# Fitting a nanobody to the epsilon subunit of ATP synthase

A surface that mixes exposed hydrophobic side chains with long, charged ones poses an awkward problem: a binder has to cover the greasy parts without burying a nearby charge that has no partner. The site here, on ATP synthase F1 subunit epsilon from an unclassified Veillonella, was such a surface, built mostly of strands and loops. The binder was a nanobody of 117 residues. All structures and binding outcomes described here are computational predictions, and none was measured in an experiment.

Target sequence: MSEGKTMHLDVITPDKKAFSGEVKFVVVRTELGELGILPRHADLVAALEIAPLRIDLPDGTRQFMANFGGFMEIKNNVITIVTPNCELPDESTKTVPNALKHVRKNV

Starting nanobody: QVQLVESGGGLVQSGDSLRLSCTASGRSISDFLLGWYRQAPGKRRELVADIGTAGMTNYADSVKGRFTISRDNTKDTVYLQMNSLKPEDTAVYYCNAFTMDTVEDYWGKGTQVTVSS

Backbone model:
Amino acid sequence: MSEGKTMHLDVITPDKKAFSGEVKFVVVRTELGELGILPRHADLVAALEIAPLRIDLPDGTRQFMANFGGFMEIKNNVITIVTPNCELPDESTKTVPNALKHVRKNV
Amino acid sequence: QVQLVESGGGLVQSGDSLRLSCTASGRSISDFLLGWYRQAPGKRRELVADIGTAGMTNYADSVKGRFTISRDNTKDTVYLQMNSLKPEDTAVYYCNAFTMDTVEDYWGKGTQVTVSS
């Protein structure tokens, strides 16, 4: 039973939902700084920076994604992130901070 | 590397207040998301409150209106003011510092809070 302990997160890119599911905590870097989000957070709209996105799942695991901007809406215990790109690290980048550095070198 | 040391725990009665402190050494806390977690016997560790790098606060439902998190970056210290304590607040309270720059976090060793009826 997820009563009062979870919220729903959608991370939407032009191609797909990069994440969709129940979560217990989210950390984002916004125009307002780094922000932690617990279930039943007050409604909010914020622009997102290019930074990691942290997702804590109900089973206790943490997931990180490289988020490349966009916007976040929190409404009625649902977090919706609309972003140009959000991706997991791969073998060549290994970590989310390295994935973000890859974008900067592509001028 | 960051070391976090909590203080201010103790034994109090229902309705009392306590103030927890957590002092960091090794790095400035200004770039960290700071939080207080707690773990009661036989339960999983849960986030109680956190405070963002720009000062935005976030609380678990069970403590809203009773607990206040704050930070003093000049002293490298995060605080948890706990008012109107209840027996169900009994737990070990842990300080946490997290940074998105390296996706690393640091934990204190915890401080015991016991609230008797």

Residues are numbered sequentially along each chain, without an antibody numbering scheme.

In the starting model, the nanobody's Leu33, Leu47 and Asp50 lay over a hydrophobic patch formed by the target's Phe25, Val27 and Leu38. CDR2 ran alongside the target's Glu34 to Gly36, while CDR3 reached Arg54, Arg62 and Phe64. A script chose the substitutions, and each trial was made on and compared with the baseline, the best design up to that point. Substitutions were carried forward only when they improved on it.

## Trial 1: Asp31Leu

With Asp31Leu in CDR1, the design ranked worse. The aspartate had made no steady contact with the target, yet the leucine variant could not be placed with confidence. The contacts did not explain the loss.

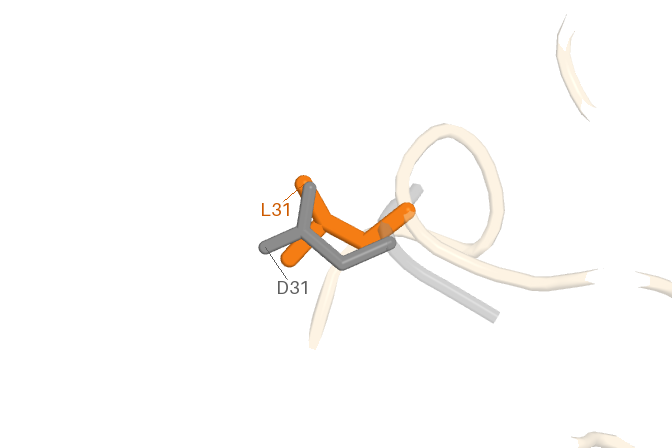
Asp31Leu, with the old side chain gray and the new one orange; target residues, blue in these close-ups, are too distant to appear here. Only one of the repeated predictions is pictured each time, with dashes for its possible hydrogen bonds; only those that persist from model to model count as bonds in the text.

## Trial 2: Phe98Thr

Phe98Thr in CDR3 ranked far worse. The phenylalanine had rested against the target's Arg54 and Phe64, and without it the model found no reliable binding arrangement. An aromatic ring suits both a neighboring ring and the flat end of an arginine, and a short, branched threonine probably could not span that space.

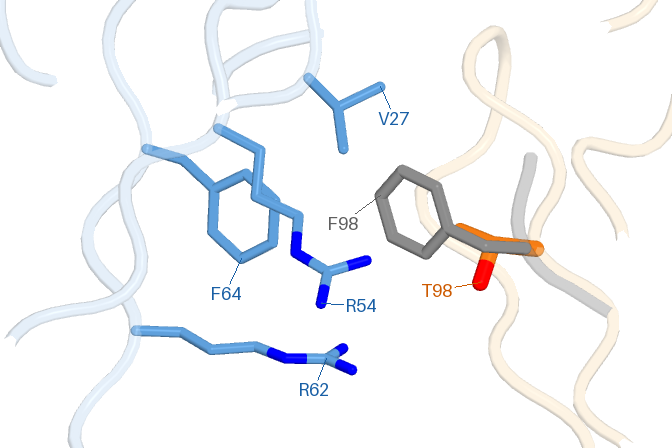
Phe98Thr laid onto the baseline pose, with the target's Val27, Arg54, Arg62 and Phe64.

## Trial 3: Thr53Tyr and Met100Tyr

Combining Thr53Tyr in CDR2 with Met100Tyr in CDR3 gave what was expected to be a much weaker binder. Thr53 had hydrogen-bonded to the backbone of the target's Glu34, and Met100 had nestled among its Val27, Glu34, Pro52, Leu53 and Arg54. The variant's placement was uncertain. A rigid ring may fit poorly where a flexible methionine lay, but either tyrosine could have been responsible.

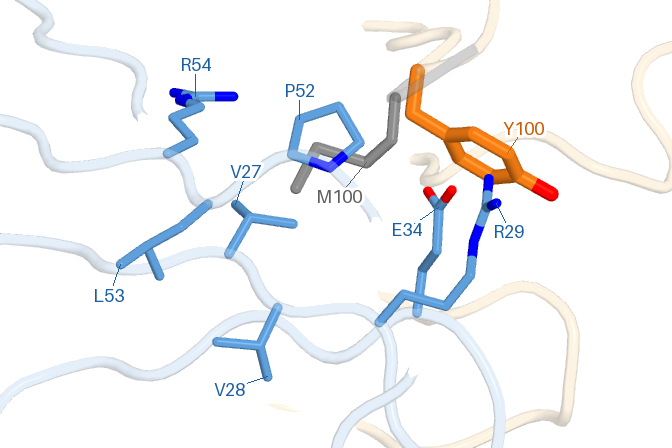
Met100Tyr laid onto the baseline pose, with target residues including Val27, Glu34, Pro52, Leu53 and Arg54.

## Trial 4: Met56Ser

The design carrying Met56Ser in CDR2 ranked far worse. Methionine had leaned on the target's Leu35, whereas the serine variant had no dependable docking position. Serine is short and polar, so it presumably left that leucine without a hydrophobic partner.

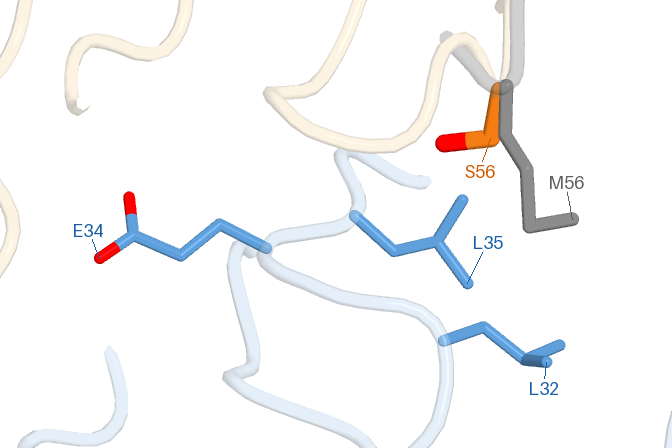
Met56Ser laid onto the baseline pose, near the target's Leu32, Glu34 and Leu35.

## Trial 5: Asp31Ser

Asp31Ser ranked worse. As with leucine, the model lost confidence in the complex, although the aspartate had no steady target partner. Since both a greasy and a small polar replacement fell short, Asp31 may have contributed indirectly, through its charge or the shape of CDR1.

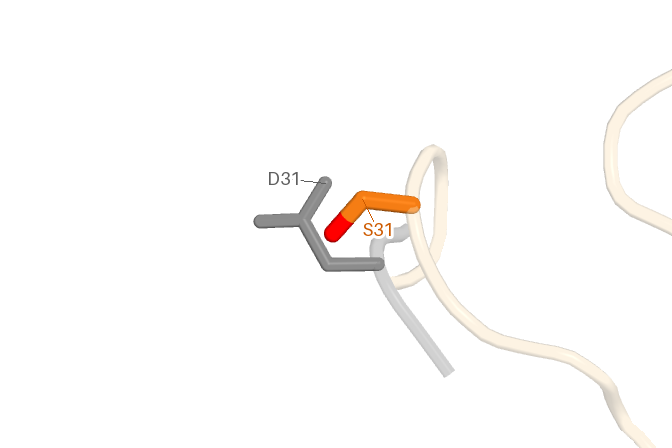
Asp31Ser, with no target residue close enough to be drawn.

## Trial 6: Leu33Arg and Met56Leu

Leu33Arg in CDR1 together with Met56Leu in CDR2 ranked better, and the pair entered the baseline. Leu33 had touched the target's Val27. Arginine kept that contact and also reached Glu34 to form a salt bridge, a good use of a side chain with a hydrocarbon stem and a charged tip. Leu56 had no steady partner in this model, where methionine had met Leu35.

The whole nanobody also shifted. Its Tyr37 and Asn96 gained hydrogen bonds to the target's Arg62, while Thr53 lost its bond to the Glu34 backbone and Asn58 drew away from Gly36 and Ile37. The new salt bridge was a plausible source of the gain, but neither substitution was tested alone.

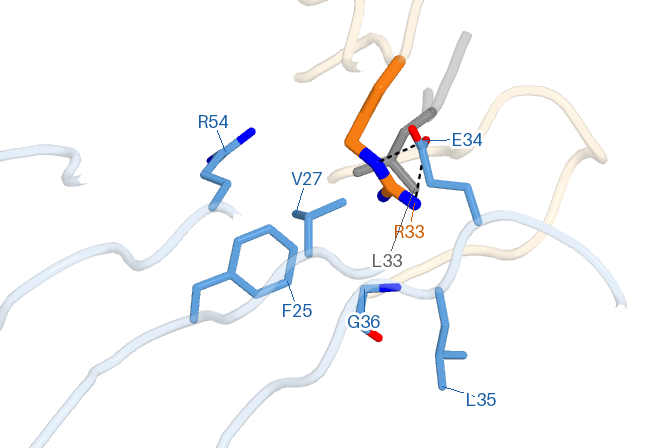
Leu33Arg, with target residues including Phe25, Val27, Glu34 and Arg54.

## Trial 7: Asn58Ala

Asn58Ala in CDR2 was expected to give a stronger binder and was carried forward. Both side chains touched the target's Leu38, but alanine did so without holding a polar amide against a hydrophobic surface, which may have been the advantage.

Elsewhere, the nanobody's Arg33 gained a hydrogen bond to the Glu34 backbone and Met100 settled against Arg54. Its Asp61 and Asp101 lost salt bridges to the target's Lys5 and Arg29, respectively, and Val103 left Pro52. Those contacts were evidently not all needed for a better ranking.

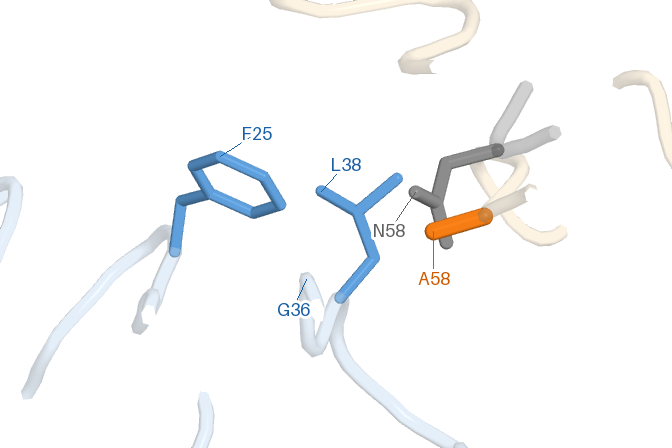
Asn58Ala, beside the target's Phe25, Gly36 and Leu38.

## Trial 8: Asp101Ile

Asp101Ile in CDR3 ranked worse. In the baseline, the aspartate formed a salt bridge with Arg104 on a target helix. Isoleucine found no lasting contact, and the neighboring Met100 lost touch with the target's Val27. A hydrophobic side chain apparently had little to offer this basic edge of the site.

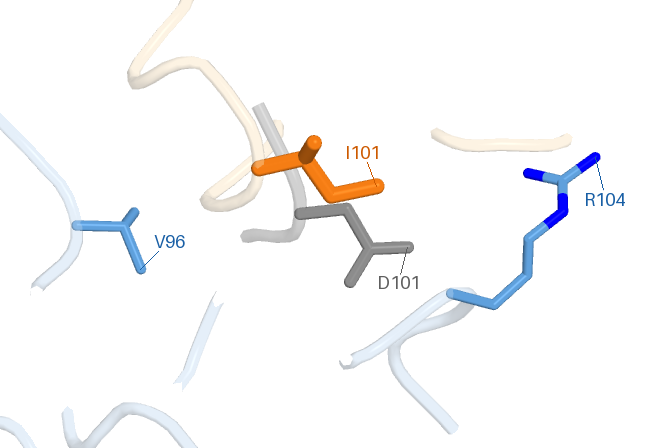
Asp101Ile, with the target's Val96 and Arg104.

## Trial 9: Asp101Glu

Asp101Glu ranked about the same, so aspartate stayed. The longer glutamate paired with the target's Lys101 in place of Arg104. Taken with the isoleucine result, this suggested that a negative charge mattered more here than its exact reach or partner.

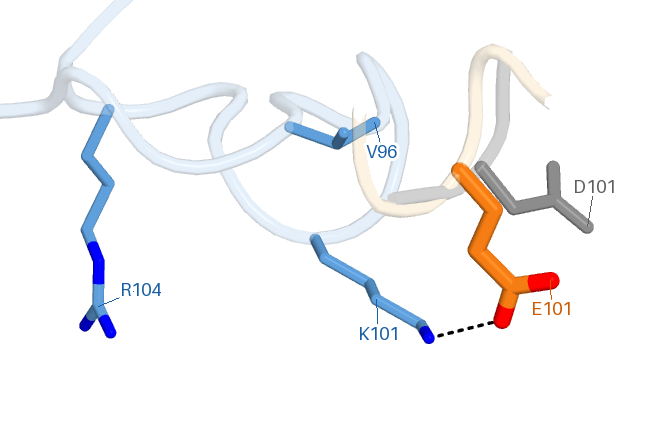
Asp101Glu, with the target's Val96, Lys101 and Arg104.

## Trial 10: Asp50Glu and Asn96Asp

The pairing of Asp50Glu in CDR2 and Asn96Asp in CDR3 ranked far worse. Glu50 kept the aspartate's contact with the target's Phe25 and added salt bridges to Arg54 and Arg62. Asp96 turned the asparagine's hydrogen bond to Arg62 into a salt bridge, and the nanobody's Asp61 and Asp101 regained their links to Lys5 and Arg29.

Against that, the nanobody's Arg33 lost its bond to the Glu34 backbone and came close to the like charge of the target's Arg54. That repulsion, or the cost of stripping water from crowded carboxylates, may have outweighed the new ion pairs.

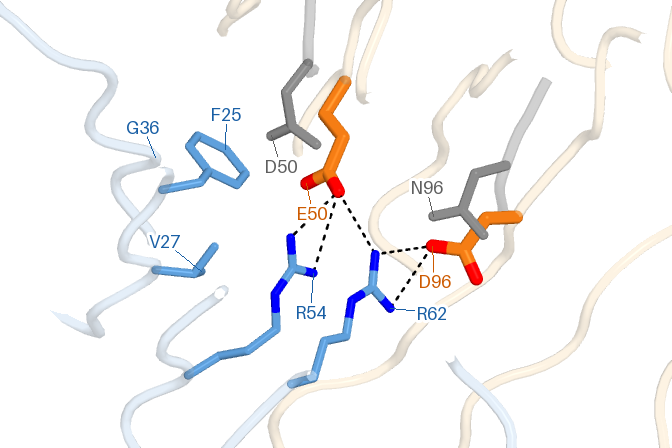
Asp50Glu and Asn96Asp, with target residues including Phe25, Arg54 and Arg62.

## Trial 11: Asp50Glu and Val103Arg

Asp50Glu with Val103Arg in CDR3 was expected to be a weaker binder. Glu50 again touched the target's Phe25 and bridged to Arg54. Arg103 kept the valine's contact with Phe64 while exchanging Pro97 for Val96, and the nanobody's Ala58 gained contact with Phe25.

Once more, Arg33 lost its backbone hydrogen bond and lay near the target's Arg54. The recurrence hinted that Glu50 disturbed this region, although its effect was not separated from that of Arg103.

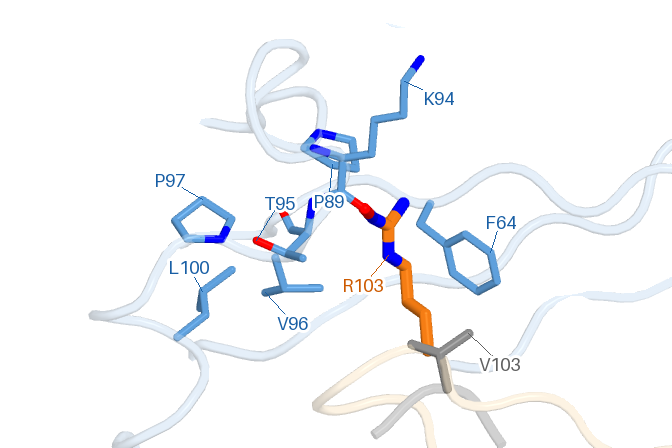
Val103Arg, with target residues including Phe64, Val96 and Pro97.

## Trial 12: Asp105Glu

Asp105Glu in CDR3 ranked better and became part of the baseline. Both acids formed a salt bridge with the target's Arg62, so the extra methylene may simply have allowed a more comfortable geometry. The nanobody's Tyr37 gave up its hydrogen bond to Arg62, while Leu56 gained contact with the target's Leu32 and Met100 with Glu34, suggesting a small resettling across the interface.

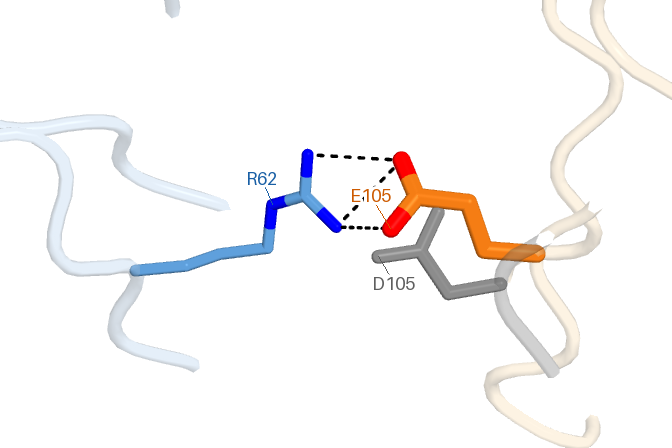
Asp105Glu, with the target's Arg62.

## Trial 13: Glu105Met

Glu105Met was expected to be a far weaker binder. The glutamate had paired with the target's Arg62, and the methionine variant could not be docked convincingly. Methionine has similar reach but no charge, which pointed to the carboxylate as the important feature.

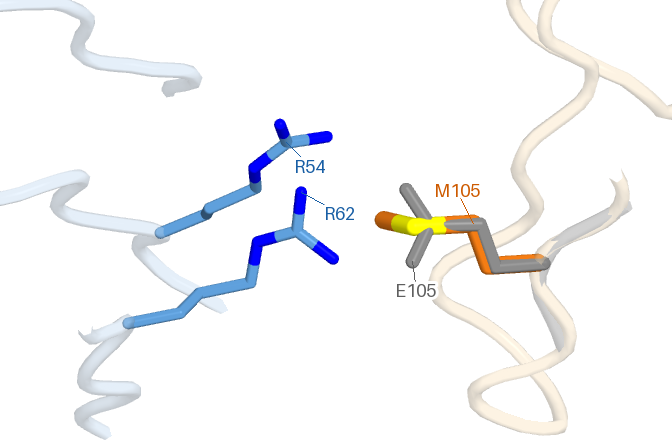
Glu105Met laid onto the baseline pose, with the target's Arg54 and Arg62.

## Trial 14: Phe98His

With Phe98His, the design ranked worse. Histidine preserved the contacts with the target's Arg54 and Phe64 and added a hydrogen bond to Arg54. The nanobody's Tyr37 also bonded to that arginine and Ala58 reached Gly36, but Leu56 lost Leu32. Histidine held the complex together where threonine had not, though on a different baseline, suggesting that this position needed a ring and preferred a larger, nonpolar one.

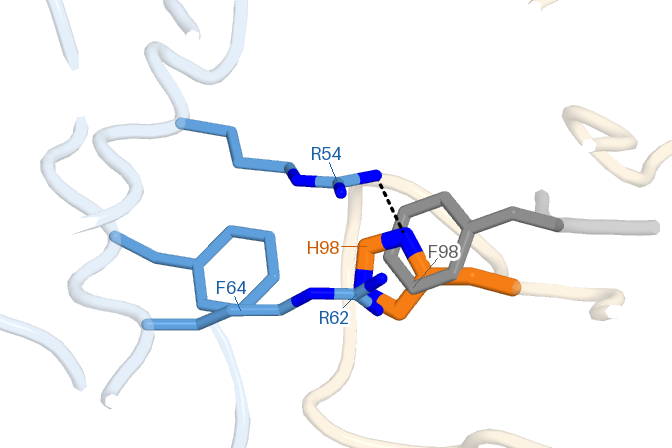
Phe98His, with the target's Arg54, Arg62 and Phe64.

## Trial 15: Leu56Asp

Leu56Asp ranked far worse. By this stage the leucine lay against the target's Leu32, Gly33 and Leu35, whereas aspartate only grazed Glu34, Leu35 and Gly36. It probably gave up hydrophobic contact while bringing a negative charge near Glu34. Like serine earlier, a short, polar side chain suited this spot poorly.

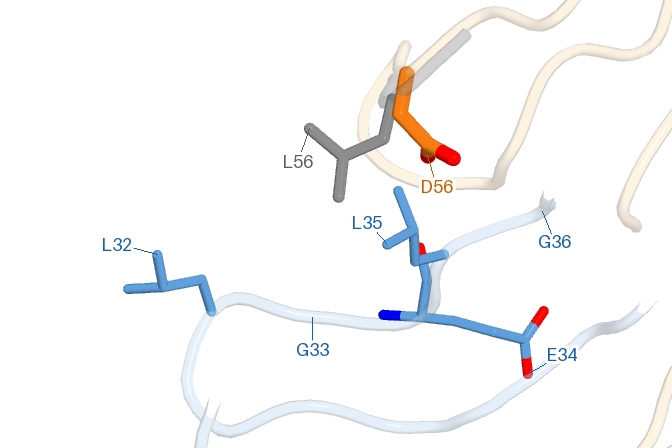
Leu56Asp, alongside the target's Leu32, Gly33, Glu34, Leu35 and Gly36.

## Trial 16: Arg33Phe

Arg33Phe was expected to give a weaker binder. Phenylalanine retained the contact with the target's Val27 and added Phe25 and Gly36, but the salt bridge to Glu34 was gone. The nanobody's Asp50 gained Gly36, while Ala58 lost Leu38 and Met100 lost Glu34. Broader hydrophobic coverage apparently did not make up for the arginine's charge pairing.

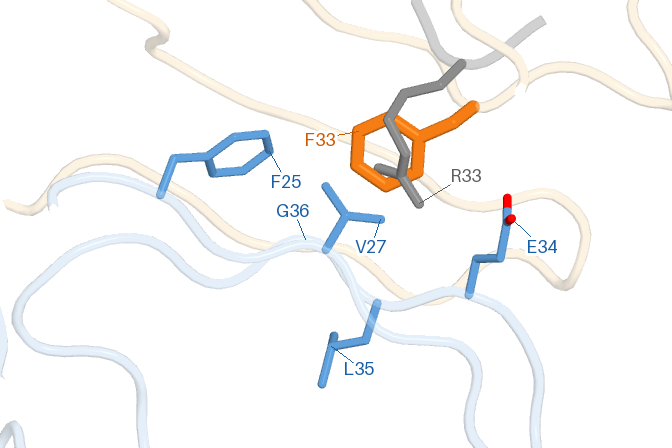
Arg33Phe, with the target's Phe25, Val27, Glu34, Leu35 and Gly36.

## Trial 17: Asp50Glu and Val103Gly

Asp50Glu combined with Val103Gly ranked far worse. The original residues had touched the target's Phe25 and Phe64, respectively, and the variant yielded no trustworthy arrangement. Glycine would remove the side chain covering Phe64 and could loosen CDR3, but its share of the loss could not be separated from the glutamate's.

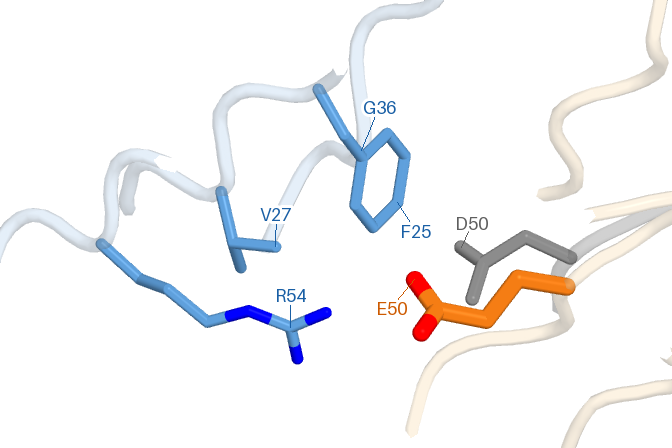
Asp50Glu, with the target's Phe25, Val27, Gly36 and Arg54.

## Trial 18: Asp50Glu and Ala58Leu

The design with Asp50Glu and Ala58Leu was expected to be a much weaker binder. Asp50 and Ala58 had sat against the target's Phe25 and Leu38, and with both enlarged the nanobody's position became uncertain. Crowding over this patch was a reasonable explanation, though either substitution might have sufficed.

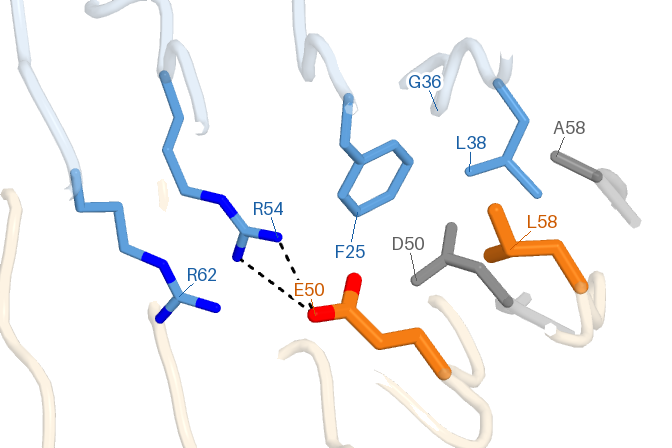
Asp50Glu and Ala58Leu, with target residues including Phe25, Gly36 and Leu38.

## Trial 19: Tyr59Thr and Glu105His

Tyr59Thr in CDR2 with Glu105His ranked far worse. Tyr59 had only brushed the target's Leu38, while Glu105 had held the salt bridge to Arg62. The model could not settle on a complex. Loss of the acid would fit the methionine result, although the tyrosine may also have supported the nanobody's own structure.

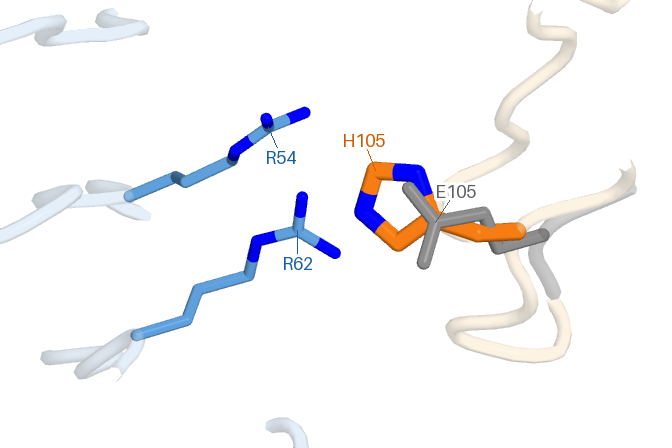
Glu105His laid onto the baseline pose, with the target's Arg54 and Arg62.

## The resulting design

The best design overall came from trial 12 and carried Leu33Arg, Met56Leu, Asn58Ala and Asp105Glu. It ranked far better than the starting nanobody, and its predicted interface was of moderate confidence.

Final sequence: QVQLVESGGGLVQSGDSLRLSCTASGRSISDFRLGWYRQAPGKRRELVADIGTAGLTAYADSVKGRFTISRDNTKDTVYLQMNSLKPEDTAVYYCNAFTMDTVEEYWGKGTQVTVSS

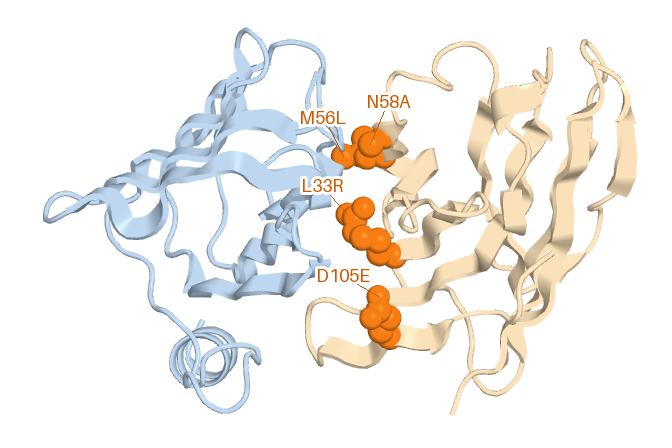
The final complex, with the target pale blue, the nanobody pale orange and the side chains that differ from the start shown as orange spheres.

## What this target wants from a binder

The predictions favored hydrophobic contacts flanked by well-placed charges. On the nanobody, that meant phenylalanine at 98 against the target's Arg54 and Phe64, a sizeable nonpolar side chain at 56 beside Leu32 and Leu35, and a small alanine at 58 over Leu38. Arginine at 33 both covered Val27 and paired with Glu34. An acid at 105, preferably glutamate, met Arg62, and either acid served at 101, facing the target's Lys101 or Arg104.

The nanobody's Met100 and Val103 also carried the modelled interface, although they were changed only in pairs. Its framework contributed through Leu47 on the target's Phe25 and Leu38, Arg44 at the Pro58 backbone, and Asp61 and Lys64 at Arg40, none of them tested by substitution.

The predictions disfavored short, polar residues at 56, smaller or more polar ones at 98, and removal of the charge at 33, 101 or 105. Asp31 was best left alone despite having no steady contact. Every design containing Asp50Glu ranked lower, even those that gained salt bridges, though it was never tried alone. Extra ion pairs and hydrogen bonds did not by themselves make for a stronger predicted binder.